The starting design is a 73-residue minibinder that lays its first two helices against a largely helical patch of a bacterial SnoaL-like domain-containing protein. Every structure and effect described here comes from comparing computed models, and none is measured.

Target sequence: MSTPYDIVKEHYAASARQDFAGMFANVSDTVEWTEMAGFPCAGTWIGPQAVIDNVFKVLGSTWDNYRFDLEQLVDGGDVVVGIGTYSGSYRATGKPMQARVAHVWRIASGKVVKFEQFTDTLLVANVMR

Starting design: QIKIKNLSPEARQFFNMLLYLARRARKDGDSKYSKSVYSLLKDLREYLSEDDAFALLAAQGFDISREEFKKNQ

Computed backbone of the complex, before any changes:
């Protein structure tokens, strides 16, 4: 039985491989996935399709070399926190961005049911103009 | 023959998103692919010819209609 910590660890490993099947293997079909207010993809997106449509596709379409580098994974039991850094260049401006980020994951019954992103939206917005 | 491993990082990212959604639709028994699948195909055209994109999909076992794709552009 995978722990919540192991579930999130595998999500990040799959993400580094661009393995979308692995990224969502243990994510609830009704996950509430929140990108922080002020971020380009801001909103609460329900389910893997909405997350791909409104977060991953958008980032891939508007940024060059957009990536998250995991630096620390904190085991809070049913709540797991991934701490790391976003980087990329905004296509419309060519400006590079680097912003620290925390991801808060909530696991219930072996599935991710909630995700929340927190980052420095000023740093991100500043390179978009 | 074009293969996934030979795609640029950008093309590979979009193709992997597309492939996930197409496989999910198949698992769910859906006879039509979502607008998301066709939108990802459109984005993929930034990096690949239409012929190469459809050849890759066929190689992965997906027979996505070119006519349906044109209707969803």
């Amino acid at each position: 039985m995978s722990t919540p910590y192991d579930i999130v660890k595998e999500h990040y490993a799959a993400s580094a491989r661009q393995d979308f099947a692995g990224m969502f293997a243990n994510v609830s079909d009704t996950v509430e996935w929140t990108e922080m207010a002020g971020f380009p993809c801001a909103g609460t997106w329900i389910g893997p399709q909405a997350v791909i449509d409104n977060v991953f596709k958008v980032l891939g379409s508007t940024w060059d070399n957009y990536r998250f580098d995991l630096e620390q994974l904190v085991d809070g039991g049913d709540v797991v926190v991934g701490i790391g850094t976003y980087s990329g260049s905004y296509r419309a401006t060519g400006k590079p961005m680097q912003a620290r980020v925390a991801h808060v994951w909530r696991i219930a019954s072996g599935k991710v049911v909630k995700f929340e992103q927190f980052t420095d939206t000023l740093l991100v917005a500043n390179v978009m103009r | 023959q074009i293969k996934i491993k030979n795609l640029s990082p950008e093309a590979r990212q979009f193709f992997n998103m597309l492939l996930y959604l197409a496989r999910r639709a198949r698992k769910d028994g859906d006879s039509k692919y979502s607008k998301s699948v066709y939108s990802l195909l459109k984005d993929l055209r930034e990096y690949l010819s239409e012929d190469d994109a459809f050849a890759l999909l066929a190689a992965q076992g997906f027979d996505i209609s070119r006519e349906e794709f044109k209707k969803n552009q």

On helix 1, the binder's M17, Y20 and L21 cover a hydrophobic surface around the target's F20 and I52, with F14 at one end and R24 at the other. Helix 2 adds mostly polar contacts with the target's D53, K57, S61 and R91. Each step alters the template, meaning the best design so far, and is judged against it.

Step 1 substitutes P to G at position 9 and S to K at position 39. P9 grazes the target's Q18, and S39 hydrogen-bonds to the target's K57. The pair is likely very detrimental to binding, and no reliable pose emerges. Glycine may loosen helix 1, or the new lysine may repel K57, but the effects cannot be separated.

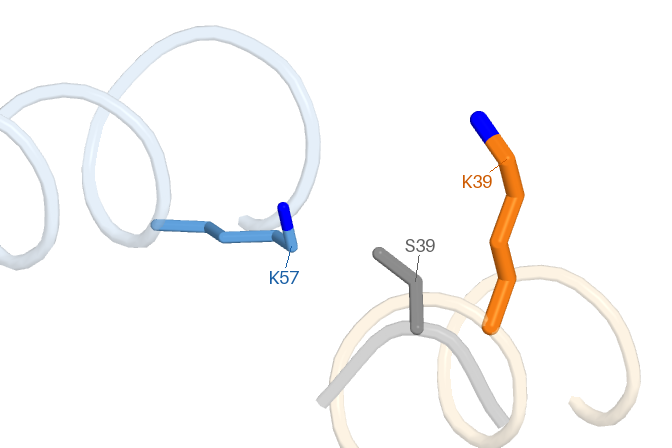
S to K at position 39 near the target's K57, overlaid on the template's pose, with the old side chain gray, the new one orange and the target blue. Each close-up shows one of several predicted models, with close polar atoms joined by dashes; the text counts only contacts that most of the models share.

Step 2 changes Q to N at position 13, where the helix 1 glutamine lightly touches the target's Q18, F20 and G60. Predicted binding is better than the template's, so this variant becomes the template. Asparagine makes the same light contacts, leaving the gain unexplained, though a shorter amide may fit the space more easily.

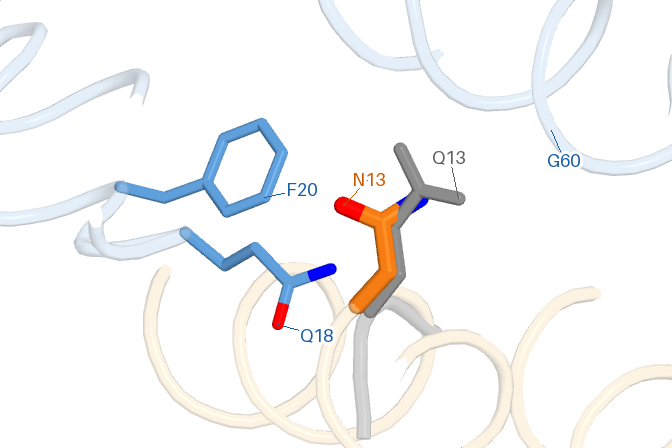
Q to N at position 13, with the target's Q18, F20 and G60.

Step 3 combines L to F at position 21 with S to D at position 36. L21 rests on the target's Q49 and I52, while S36 hydrogen-bonds to the target's D53. This binder is predicted to hold the target far more loosely, and its placement is uncertain. The ring may be too bulky, and aspartate would face another negative charge.

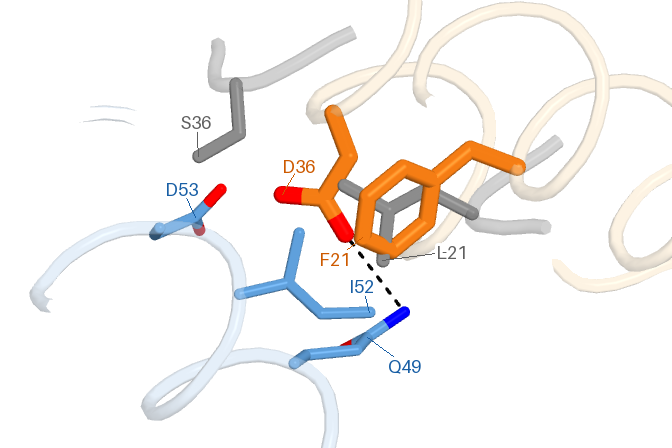
L to F at position 21 and S to D at position 36, with the target's Q49, I52 and D53.

Step 4 substitutes N to H at position 13 and F to L at position 14. N13 brushes the target's Q18, F20 and G60, and F14 lies against its G60 and S61. The variant is predicted to underperform the template by a wide margin. Histidine settles against the target's F20, but leucine only skims G60, and the binder's E10 comes near the target's like-charged D64. Lost packing and repulsion may both contribute.

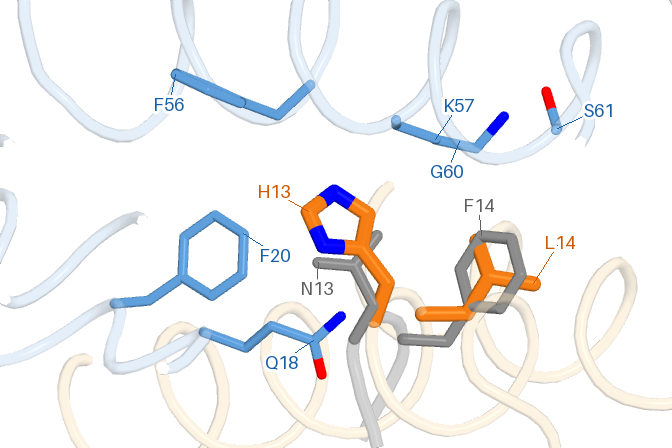
N to H at position 13 and F to L at position 14, with the target's Q18, F20, F56, K57, G60 and S61.

Step 5 changes D to N at position 43 and E to I at position 46, both on helix 2. D43 forms a salt bridge with the target's K57, whereas E46 has no regular partner. When evaluated, this binder is predicted to bind much more weakly and finds no dependable pose. Both substitutions remove negative charge, which may matter opposite the target's basic K57 and R91.

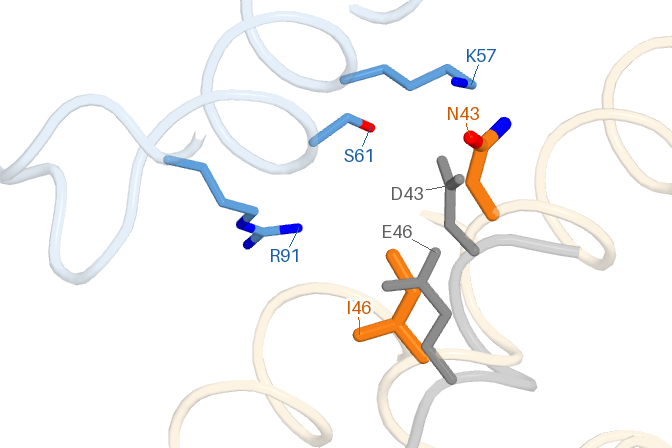
D to N at position 43 and E to I at position 46, overlaid on the template's pose, with the target's K57, S61 and R91.

Step 6 substitutes D to N at position 63, a loop residue with no lasting target contact. This likely makes the binder neither tighter nor looser, and the template stays. Asparagine also sits clear of the target, so charge here seems to matter little.

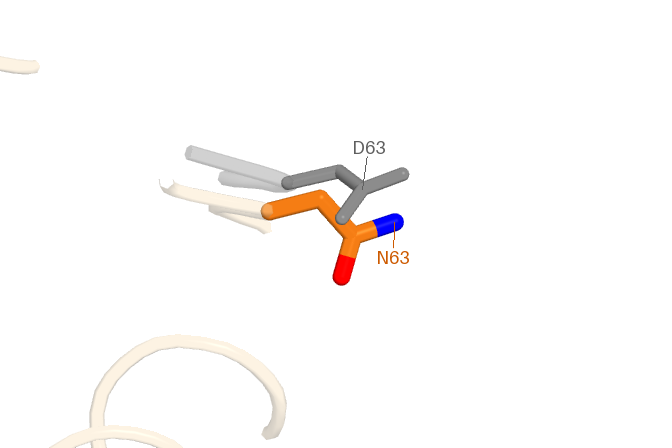
D to N at position 63, with no target residue close enough to draw.

Step 7 changes R to E at position 45, on helix 2, where arginine makes no consistent contact with the target. The substitution is likely highly detrimental to binding, and the pose becomes unreliable. Contacts do not explain this. Reversing the charge might disturb the binder's own fold, since nearby positions are already acidic.

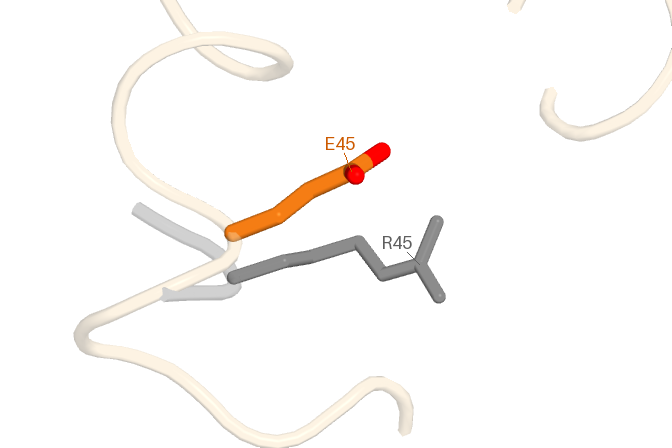
R to E at position 45, overlaid on the template's pose, with no target residue close enough to draw.

Step 8 pairs R to N at position 24 with Y to F at position 47. R24 forms a salt bridge with the target's D29 and leans on its P48, while Y47 hydrogen-bonds to its R91. Modelled binding is far worse than the template's, with no trustworthy pose. Asparagine lacks arginine's charge and reach, and phenylalanine lacks the hydroxyl, so either loss could be responsible.

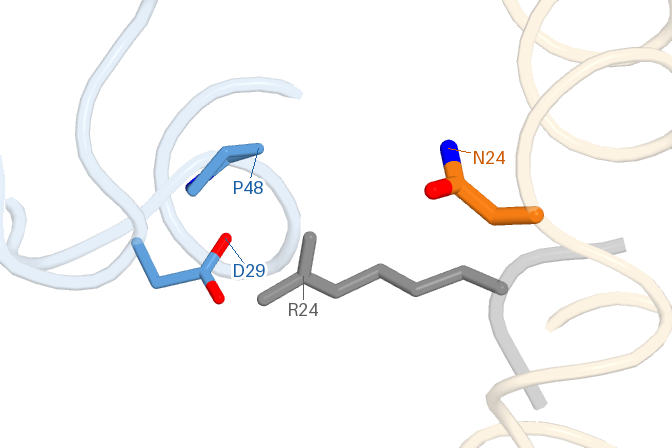
R to N at position 24, overlaid on the template's pose, with the target's D29 and P48.

Step 9 makes F to L at position 14 alone, replacing the ring that lies on the target's G60 and S61. The binder is expected to grip more loosely than the template. Leucine only grazes those residues, and the binder's L21 loses its packing on the target's Q49. Glycine leaves the helix backbone exposed, and a flat ring probably covers it better than a branched chain.

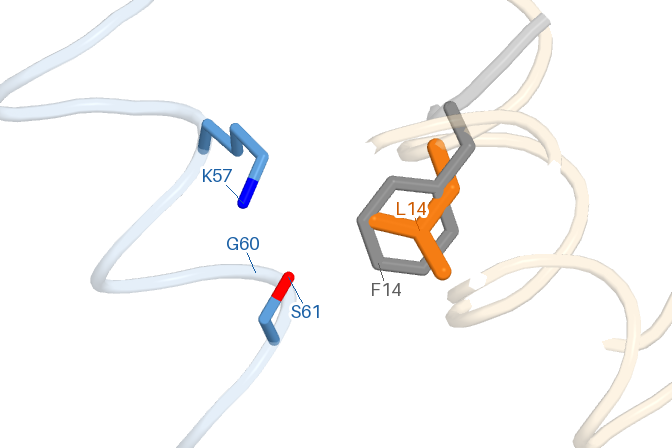
F to L at position 14, with the target's K57, G60 and S61.

Step 10 substitutes M to L at position 17 and L to I at position 40. M17 nestles among the target's F20, I52, F56 and K57, and L40 also presses on K57. This binder is predicted to fall far short of the template, and it cannot be placed with confidence. Although both substitutions stay hydrophobic, shape may be decisive: leucine is less flexible than methionine, and isoleucine branches closer to the backbone than leucine.

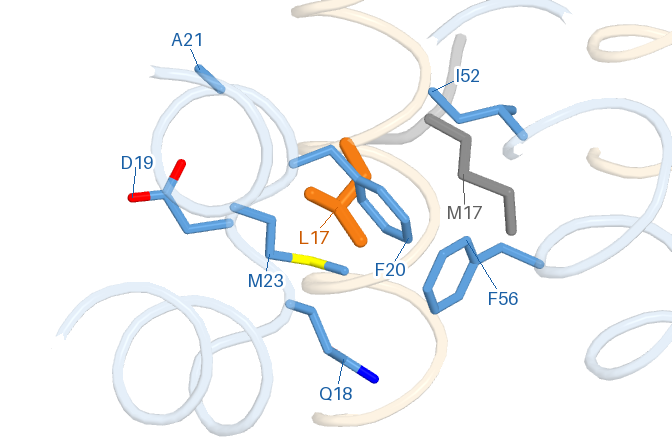
M to L at position 17, overlaid on the template's pose, with the target's Q18, D19, F20, A21, M23, I52 and F56.

Step 11 changes F to S at position 14, again replacing the ring over the target's G60 and S61. On evaluation, the computed binding is much weaker than the template's. Serine keeps no steady hold on the target. Taken with the milder loss from leucine alone, this suggests that the position needs a broad nonpolar surface.

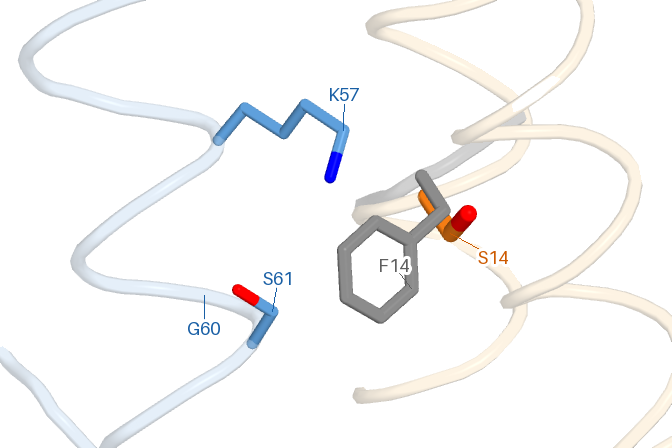
F to S at position 14, with the target's K57, G60 and S61.

Step 12 combines E to Q at position 10 with D to E at position 43. E10 just reaches the target's N65, and D43 makes the salt bridge to its K57. The pair likely makes a tighter binder, and both substitutions enter the template. Q10 grazes N65 and R91, and E43 packs against K57 in place of the salt bridge. The binder's F14 also gains packing on K57, and its S36 on the target's Q49. Closer packing or less negative charge near the target's D64 may help, but neither substitution is tested alone.

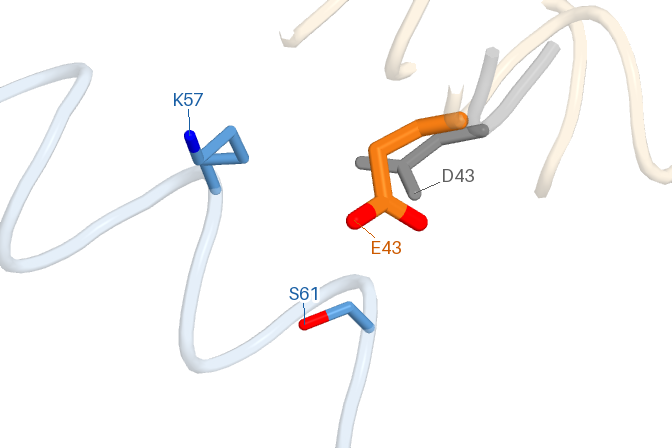
D to E at position 43, with the target's K57 and S61.

Step 13 substitutes Y to F at position 20, where the binder's ring sits against the target's F20, A21, F24, P48 and I52. The substitution is likely neutral for binding, and the template keeps tyrosine. Phenylalanine retains the same contacts, suggesting that the ring does the work and the hydroxyl adds little.

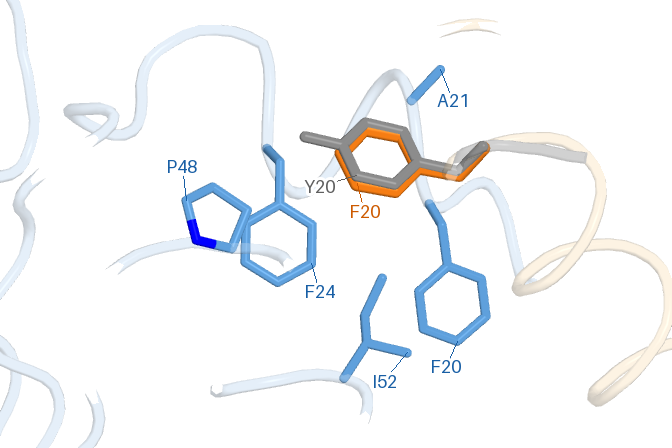
Y to F at binder position 20, with the target's F20, A21, F24, P48 and I52.

Step 14 changes L to A at position 18, on helix 1, and K to R at position 70, on helix 4. Neither original residue is in steady contact with the target. Predicted binding is better than the template's, and both substitutions are carried forward. The new residues also stay off the interface, but the binder's K32 and Y33 now pack on the target's Q49 in place of S36, while its D28 approaches the target's like-charged D29. The gain is presumably indirect, perhaps from a shift in how the helices sit.

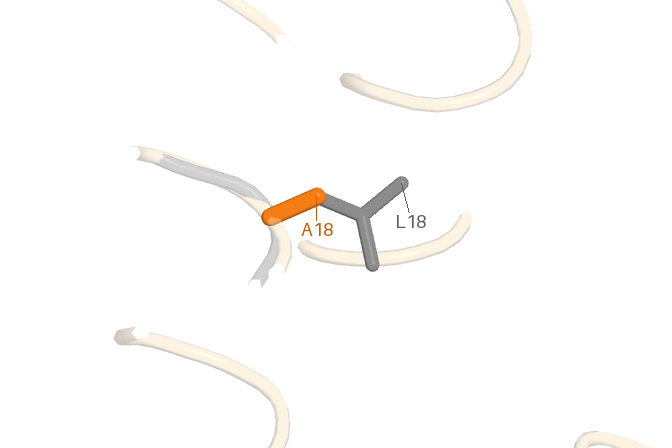
L to A at position 18, with no target residue close enough to draw.

Step 15 pairs F to L at position 14 with K to D at position 35. F14 now covers the target's K57, G60 and S61, while K35, on helix 2, has no regular partner. This binder is predicted to bind far more loosely. Neither new residue holds a target contact. The binder's K32 and Y33 leave the target's Q49, and new contacts from its R24, S34 and S36 apparently fail to compensate. Losing the ring probably hurts again, though the charge reversal may add to the damage.

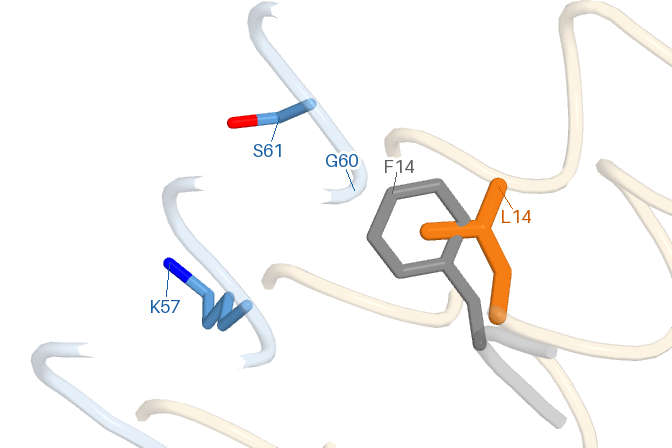
F to L at position 14, with the target's K57, G60 and S61.

Step 16 substitutes Y to F at position 20 and L to Y at position 21. Y20 fills the hydrophobic patch around the target's F20, and L21 rests on its Q49 and I52. The variant is predicted to underperform the template badly. The phenylalanine keeps the old contacts, and Y21 adds hydrogen bonds to the Q49 backbone and D53. However, the binder's S36 loses its bond to D53, and its L40 comes off the target's K57. Since Y to F alone is neutral on an earlier template, the likelier cause is the bulky Y21 displacing helix 2.

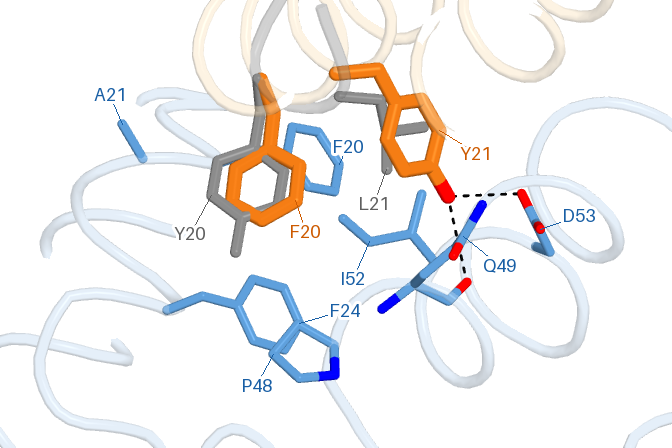
Y to F at position 20 and L to Y at position 21, with the target's F20, A21, F24, P48, Q49, I52 and D53.

The best design overall is the template from step 14, which differs from the start by Q10, N13, A18, E43 and R70. It is predicted to bind far better than the starting design, with a confidently modelled interface.

Final design: QIKIKNLSPQARNFFNMALYLARRARKDGDSKYSKSVYSLLKELREYLSEDDAFALLAAQGFDISREEFRKNQ

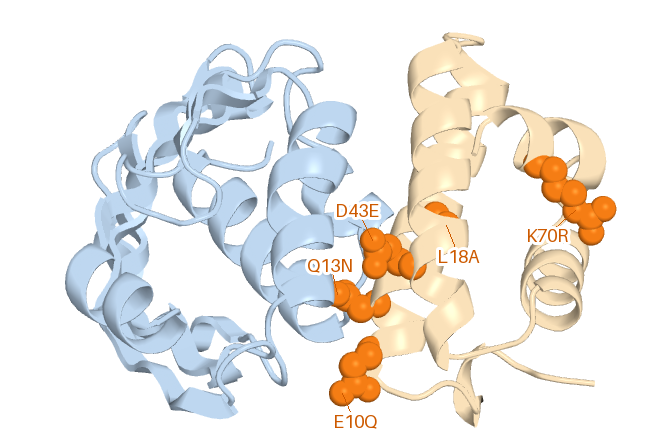
The whole final complex, with the target pale blue, the binder pale orange and the side chains that differ from the start as orange spheres.

For this target, the predictions favor a closely fitted hydrophobic face on helix 1. The clearest preference is phenylalanine at position 14, over the target's K57, G60 and S61, where leucine and serine both lose ground. Position 20 accepts either tyrosine or phenylalanine against the patch around the target's F20 and I52, and position 13 prefers asparagine to glutamine. Flexible M17 and compact L21 appear worth keeping, although their replacements are only tested in pairs.

Around that core, the predictions favor polar partners matched to the target. The binder's R12 and N16 bond to Q18, its R24 pairs with D29, its S36 bonds to Q49 and D53, and its E46 pairs with R91. The binder's S39, L40 and E43 surround the target's K57. The modelled results caution against rings at position 21, like charges facing D53 or K57, and stripping acidic residues from positions 43 and 46, all on evidence from paired substitutions. They also argue against reversing the charge of the binder's R45, even though it has no steady contact with the target.